The surface that this binder covered was mostly helical, with exposed leucine, isoleucine and tyrosine side chains lying among lysines and arginines. It belonged to an HNH nuclease domain-containing protein from Mycoplasmopsis felis. The binder was a 63-residue miniprotein with two helices joined by a loop.

Target sequence: MKINLDNALKLWRLRYGNESEIQDYTGKWIKRDHYEGSGISSDYVWNIDHLIPKSRGGGDNQDNLVICHVETNEEKADRTSWIGYDADGDWINLQINRKRIINQDTREVLYDPKWYKQKYRIQIRQTQQN

Starting binder: QNDDDDDDDDEAEIDAILDAAGQRAFELYMNDPSVSADNADVEFAYMEQFIELGLARWRRRRR

Modelled complex:
């Protein structure tokens, strides 16, 4: 998916606040100012992926948008099970499971779109117990 | 103990509230021309606004 620079940076702010660089779910490094549409060419270029690909019914909703390295996006493509690579070049056996990205060998959850919502869930329950 | 499954229903309803609020806040945040990546407070305000709408509905169900 291609989003203009302003909106891509809004998404970055939403996910990572003011961080200027982070590791994506494979461990590859990406830099905020190196969005694919920015014109910068580097080893830290990122774009926005669909967790569930459009070919499988995925949409542009917040829970389906993933910030990742351009190579991470290419490694995944429209697959739901694939091999990715970390920053050191070591491979990771990856799968989409219940709208999460997991390491198939260790079963570790590497990406869960619901992580950011957990604080609001707690807040809602506390407000209703007054 | 077997008659307290309201908490399970509450979890599903809260998750639905968060999904709806999150998506609507996301749409406003992403499409608001007055908002930039440097303006962190706006995301929280939109999210809070739509959480309150969902909470009003949830509170009516609990009464």
């Amino acid at each position: 998916m291609k989003i203009n620079l302003d909106n891509a940076l809004k998404l970055w702010r939403l996910r990572y606040g003011n961080e200027s660089e982070i590791q994506d779910y494979t461990g590859k490094w990406i830099k905020r100012d190196h969005y694919e549409g920015s014109g910068i060419s580097s080893d830290y270029v990122w774009n926005i992926d669909h967790l569930i690909p459009k070919s499988r019914g995925g949409g542009d909703n917040q829970d389906n948008l993933v910030i990742c390295h351009v190579e991470t996006n290419e490694e995944k493509a429209d697959r739901t099970s694939w091999i990715g690579y970390d920053a050191d070049g070591d491979w990771i056996n990856l799968q989409i499971n219940r709208k999460r990205i997991i390491n198939q060998d260790t079963r570790e959850v590497l990406y869960d779109p619901k992580w950011y919502k957990q604080k609001y869930r707690i807040q809602i329950r506390q407000t209703q117990q007054n | 103990q077997n008659d307290d499954d309201d908490d399970d229903d509450d979890e599903a309803e809260i998750d639905a509230i968060l999904d709806a609020a999150g998506q609507r806040a996301f749409e406003l945040y992403m499409n608001d021309p007055s908002v930039s990546a440097d303006n962190a407070d706006v995301e929280f305000a939109y999210m809070e606004q739509f959480i309150e709408l969902g909470l009003a509905r949830w509170r009516r169900r609990r009464r």

All structures and effects here were computed, with outcomes drawn from comparing predicted interfaces, and nothing was measured. Each step made one mutation in the best binder so far, called the reference.

## Step 1: Leu18

We begin in the binder's first helix, with threonine in place of Leu18. The leucine had rested against the target's Lys117, Tyr120, Arg121 and Ile124. The variant scored above the starting design and became the reference. Thr18 had no consistent partner, so direct contacts did not explain the gain, although a nearby repulsion between binder Asp19 and target Asp63 dropped out of this model.

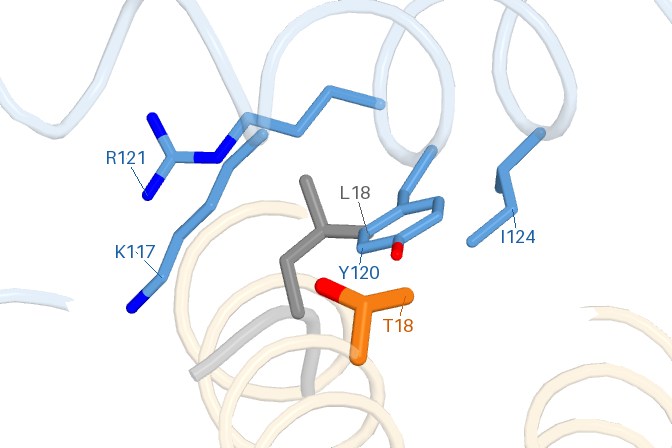
Threonine in place of Leu18, with the old side chain gray, the new one orange, and target Lys117, Tyr120, Arg121 and Ile124 blue. Dashes in these pictures mark polar contacts in a single prediction; the text follows the consensus of the predictions, so the two can differ.

## Step 2: Asp38

In the loop, serine went in place of Asp38, which had only grazed target Arg13. The result scored below the reference, and the binder could no longer be placed reliably. The negative charge may have mattered near that arginine, or the aspartate may have helped shape the loop.

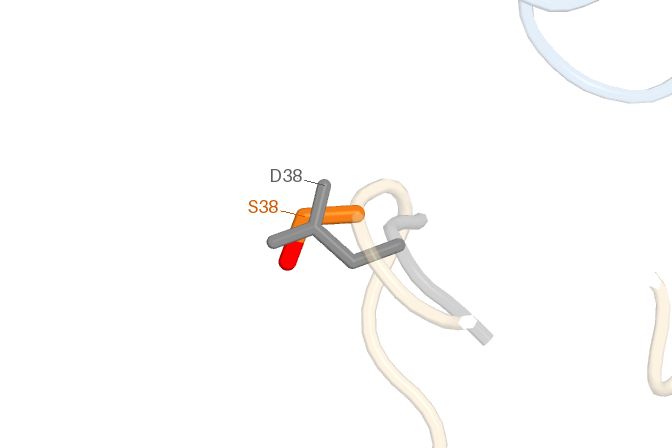
Serine in place of Asp38, with no target residue near enough to draw.

## Step 3: Asp32

Also in the loop, histidine was tried in place of Asp32, whose backbone hydrogen-bonded to target Lys10. Predicted binding was weaker. Here too the model gave no trustworthy arrangement of the complex. A bulkier ring may have disturbed the turn that presented this backbone to the lysine.

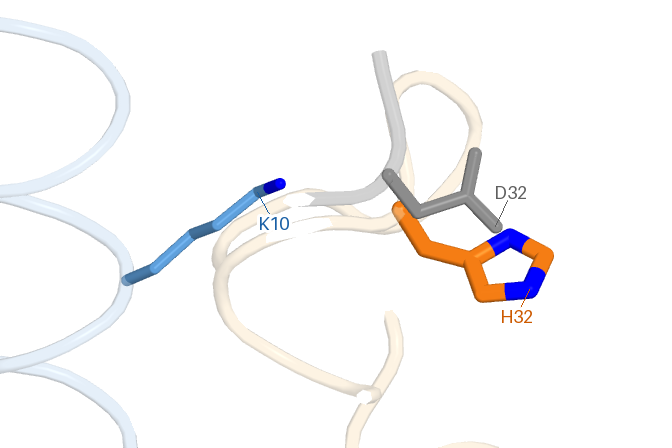
Histidine in place of Asp32, beside target Lys10.

## Step 4: Glu48

The second helix received tyrosine in place of Glu48, a residue with no lasting contact on the target. This design scored below the reference. Yet the tyrosine lay against target Gln123 and hydrogen-bonded to it, so added contacts were no guarantee of a better interface. The large ring may have been an awkward fit.

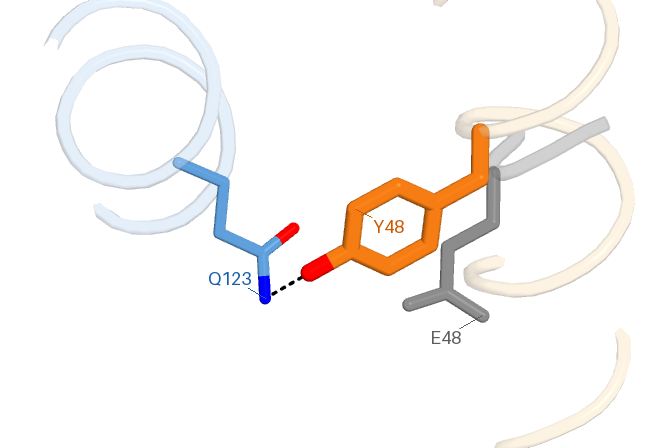
Tyrosine in place of Glu48, beside target Gln123.

## Step 5: Ile51

Further along that helix came valine in place of Ile51, which touched target Ile124. The design scored level with the reference and was not kept. Valine still reached Ile124, suggesting that either branched hydrophobic side chain could serve.

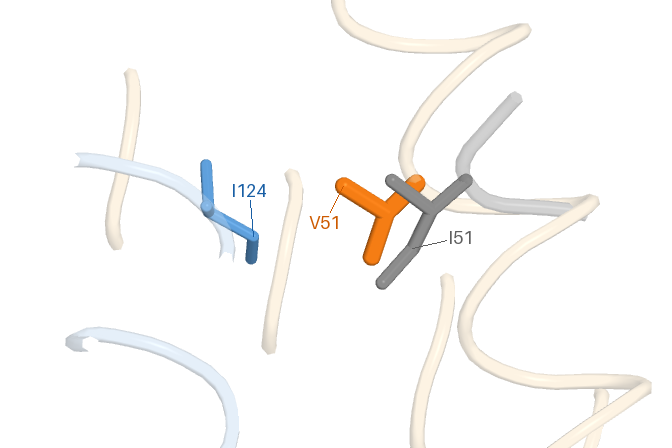
Valine in place of Ile51, beside target Ile124.

## Step 6: Glu43

Near the start of the second helix, phenylalanine went in place of Glu43, which had leaned on target Leu14. The variant was predicted to bind more tightly and became the reference. The ring kept Leu14 and also reached target Tyr116. An aromatic group probably suited this hydrophobic patch better than a carboxylate, which is costly to remove from water.

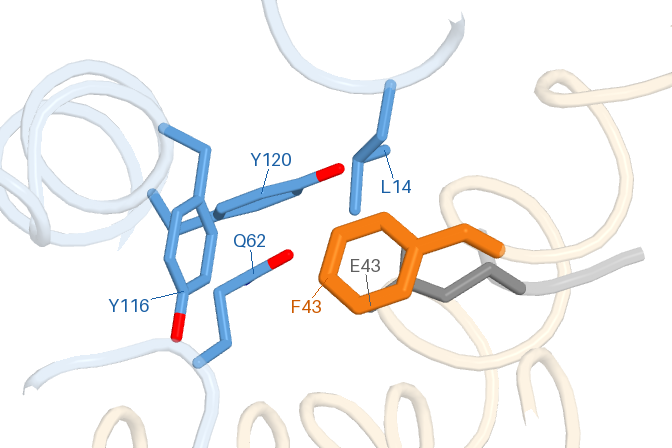
Phenylalanine in place of Glu43, with target Leu14, Gln62, Tyr116 and Tyr120.

## Step 7: Tyr29

At the end of the first helix, aspartate was put in place of Tyr29. The tyrosine had touched target Lys10 and Leu14, with its backbone hydrogen-bonded to Lys10 and its hydroxyl to that lysine's backbone. The outcome was essentially unchanged, and tyrosine stayed. Asp29 held on to Lys10 but lost Leu14 and the hydroxyl's bond. A negative charge near the lysine may have compensated.

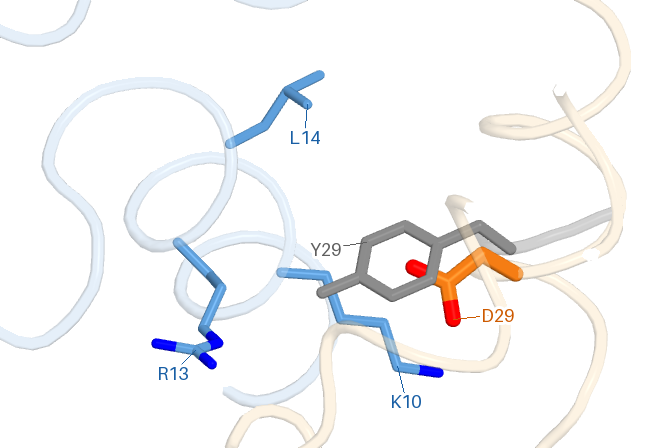
Aspartate in place of Tyr29, with target Lys10, Arg13 and Leu14.

## Step 8: Phe44

Next came histidine in place of Phe44, a second-helix residue that had sat against target Leu14 and Trp115. This scored above the reference and was carried forward with Thr18 and Phe43. His44 traded those contacts for a hydrogen bond to target Tyr120, which a smaller, polar ring could plausibly exploit. Other contacts shifted too, with binder Ile14 reaching target Arg125 and binder Phe43 losing Tyr116, so the new bond may not have been the whole cause.

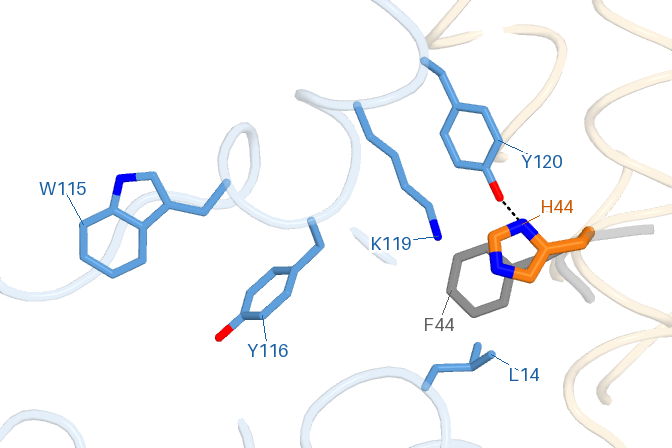
Histidine in place of Phe44, with target Leu14, Trp115, Tyr116, Lys119 and Tyr120.

## Step 9: Val35

Back in the loop, alanine went in place of Val35, which met target Lys10 through a backbone hydrogen bond and close packing. Predicted binding hardly moved, and valine was retained. Alanine merely brushed the lysine, so the valine's contacts seemed dispensable.

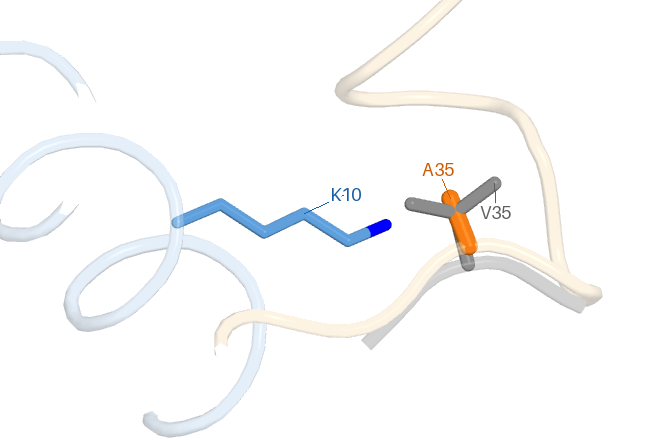
Alanine in place of Val35, beside target Lys10.

## Step 10: Ile14

The first helix received leucine in place of Ile14, which nestled among the target's Arg121, Ile124 and Arg125. The design was predicted to bind more weakly. Leucine kept Ile124 but exchanged the arginines for target Gln128, and binder Arg62 lost its hydrogen bond to that glutamine. Since the two side chains are isomers, the position of the branch probably mattered.

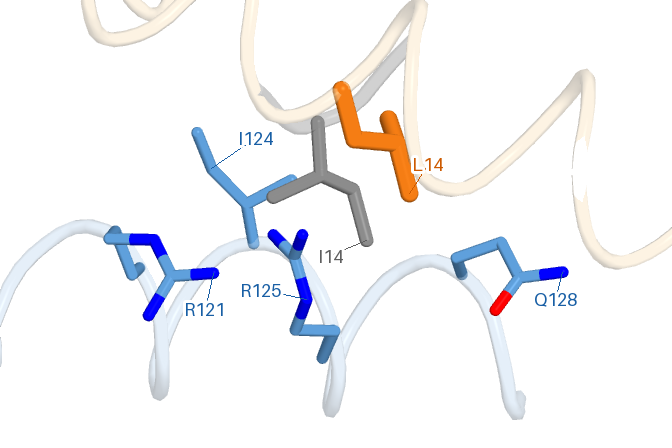
Leucine in place of Ile14, with target Arg121, Ile124, Arg125 and Gln128.

## Step 11: Glu48

Serine was then tried in place of Glu48, which by now hydrogen-bonded to target Gln123. It scored on a par with the reference and was set aside. Serine made no regular contact. Together with the tyrosine result, this suggested that a bond to Gln123 added little and that bulk was the greater risk.

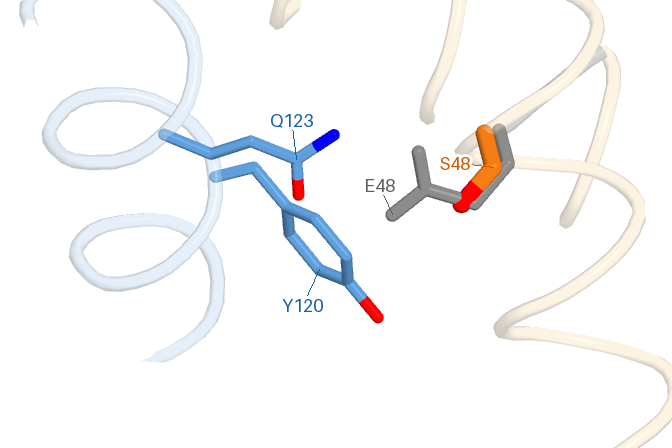
Serine in place of Glu48, with target Tyr120 and Gln123.

## Step 12: Tyr29

This step put leucine in place of Tyr29, still engaged with target Lys10 and Leu14. The variant fell below the reference. Leucine touched both but could not hydrogen-bond to the lysine's backbone, and binder Ile14 and Thr18 lost contacts further away. Aspartate had given up the same bond without penalty, so leucine may have lacked a compensating polar group.

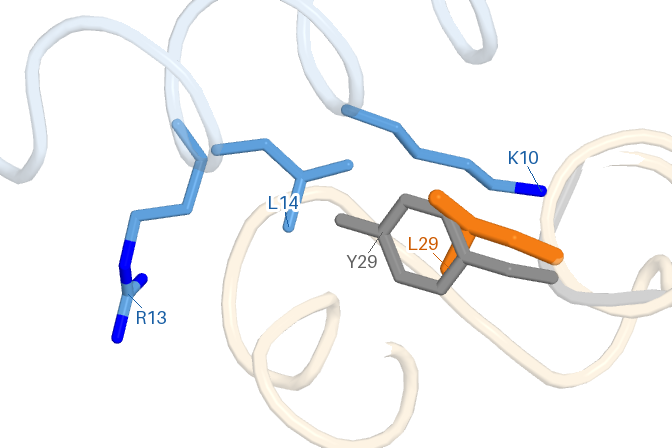
Leucine in place of Tyr29, with target Lys10, Arg13 and Leu14.

## Step 13: Asp32

The loop was revisited with asparagine in place of Asp32, whose backbone still bonded to target Lys10. The two designs scored about alike, and aspartate remained. Asparagine preserved the bond. Set beside the histidine result, this suggested that a compact shape suited to the turn mattered more than charge.

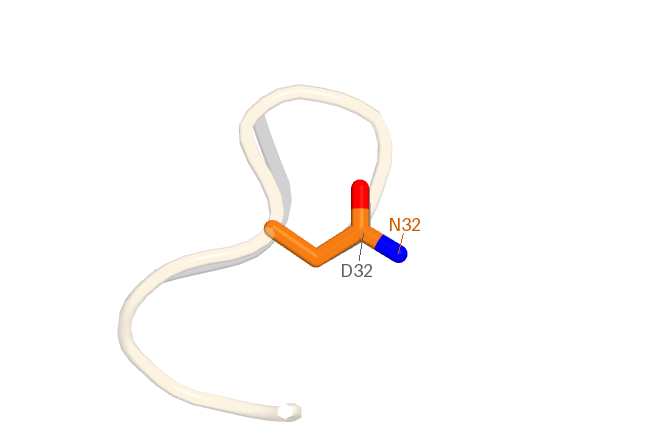
Asparagine in place of Asp32, with no target residue within drawing range.

## Step 14: Tyr29

Another mutation set tryptophan in place of Tyr29, the neighbour of target Lys10 and Leu14. Weaker binding was predicted. The larger ring added target Arg13 but lost the bond to the Lys10 backbone, while binder Phe26 lost target Asn61 and Leu65. As with leucine, hydrophobic contact apparently could not replace a well-placed polar group.

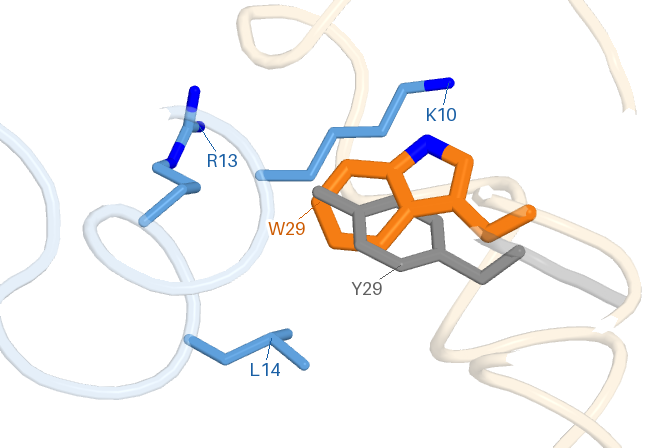
Tryptophan in place of Tyr29, with target Lys10, Arg13 and Leu14.

## Step 15: Asp19

In the first helix, methionine went in place of Asp19, which formed a salt bridge with target Lys117 but also lay near the like charge of target Asp63. This design scored below the reference. Methionine only skimmed both residues. The salt bridge was probably worth more than the repulsion cost.

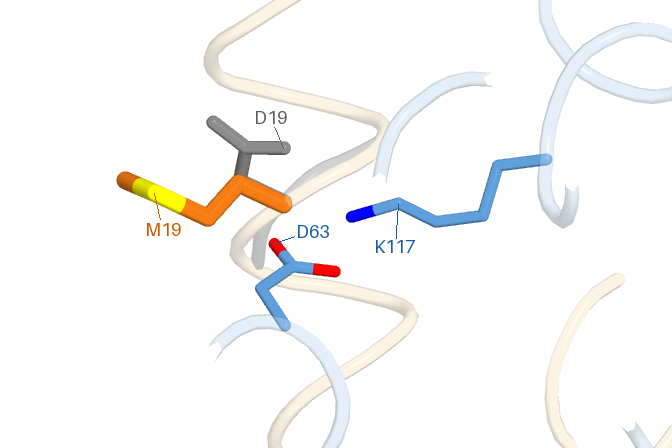
Methionine in place of Asp19, with target Asp63 and Lys117.

## Step 16: Asn39

The loop received aspartate in place of Asn39, which had been in marginal contact with target Arg13. Predicted binding stayed about the same, and the mutation was dropped. Asp39 found no stable partner, so its charge apparently went unused.

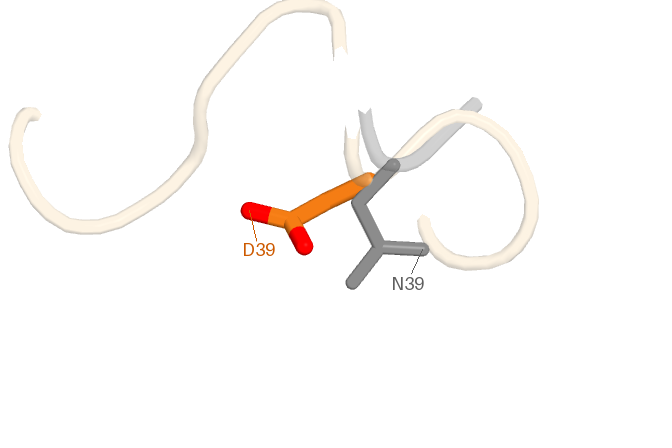
Aspartate in place of Asn39, with no target residue close enough to show.

## Step 17: Val42

Early in the second helix came proline in place of Val42, which had no regular contact with the target. The variant scored much like the reference and was not adopted. Proline likewise stayed clear of the target, although the backbones of binder Met30 and Ala37 lost their bonds to target Asn7 and Arg13. A helix often tolerates proline in its first turn.

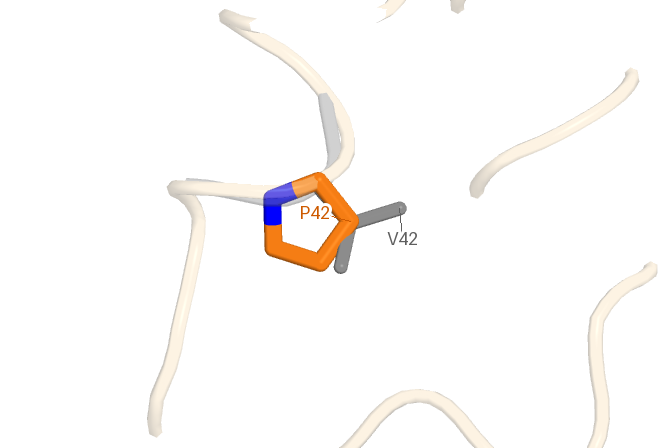
Proline in place of Val42, with no target residue nearby to draw.

## What the target asked of a binder

The best design came from step 8 and carried Thr18, Phe43 and His44. It scored far above the starting design, with a confidently predicted interface.

Final binder: QNDDDDDDDDEAEIDAITDAAGQRAFELYMNDPSVSADNADVFHAYMEQFIELGLARWRRRRR

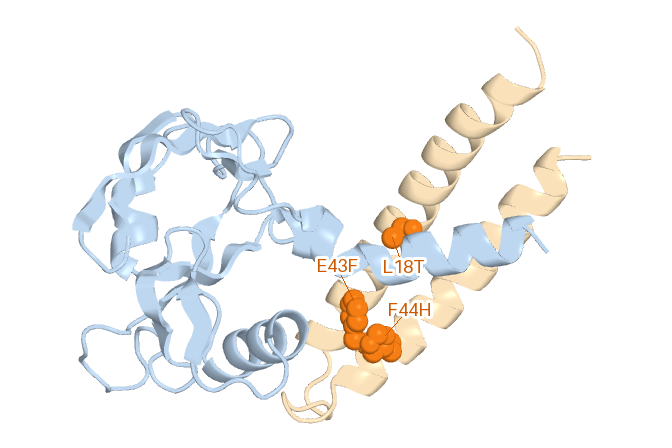
The whole final complex, with the target pale blue, the binder pale orange and the side chains that differ from the start as orange spheres.

The predictions favored acidic residues facing the target's positive charges, with binder Asp19 at Lys117 and Asp38 at Arg13. The untested binder Glu11 and Asp15 added salt bridges to target Arg125, Lys114 and Arg121.

Around target Leu14, the models placed aromatic rings at binder positions 26 and 43, though only the latter was tested. Target Tyr120 was best met by a polar ring at binder position 44, and target Ile124 by isoleucine at 14 and isoleucine or valine at 51. At binder position 18, threonine was preferred to leucine. Target Lys10 bonded to the backbone in and beside the binder's loop, where the predictions favored tyrosine or aspartate at 29 and aspartate or asparagine at 32.

They argued against removing the binder's acids at 19 and 38, bulky rings at 32 and 48, leucine or tryptophan at 29, and leucine at 14.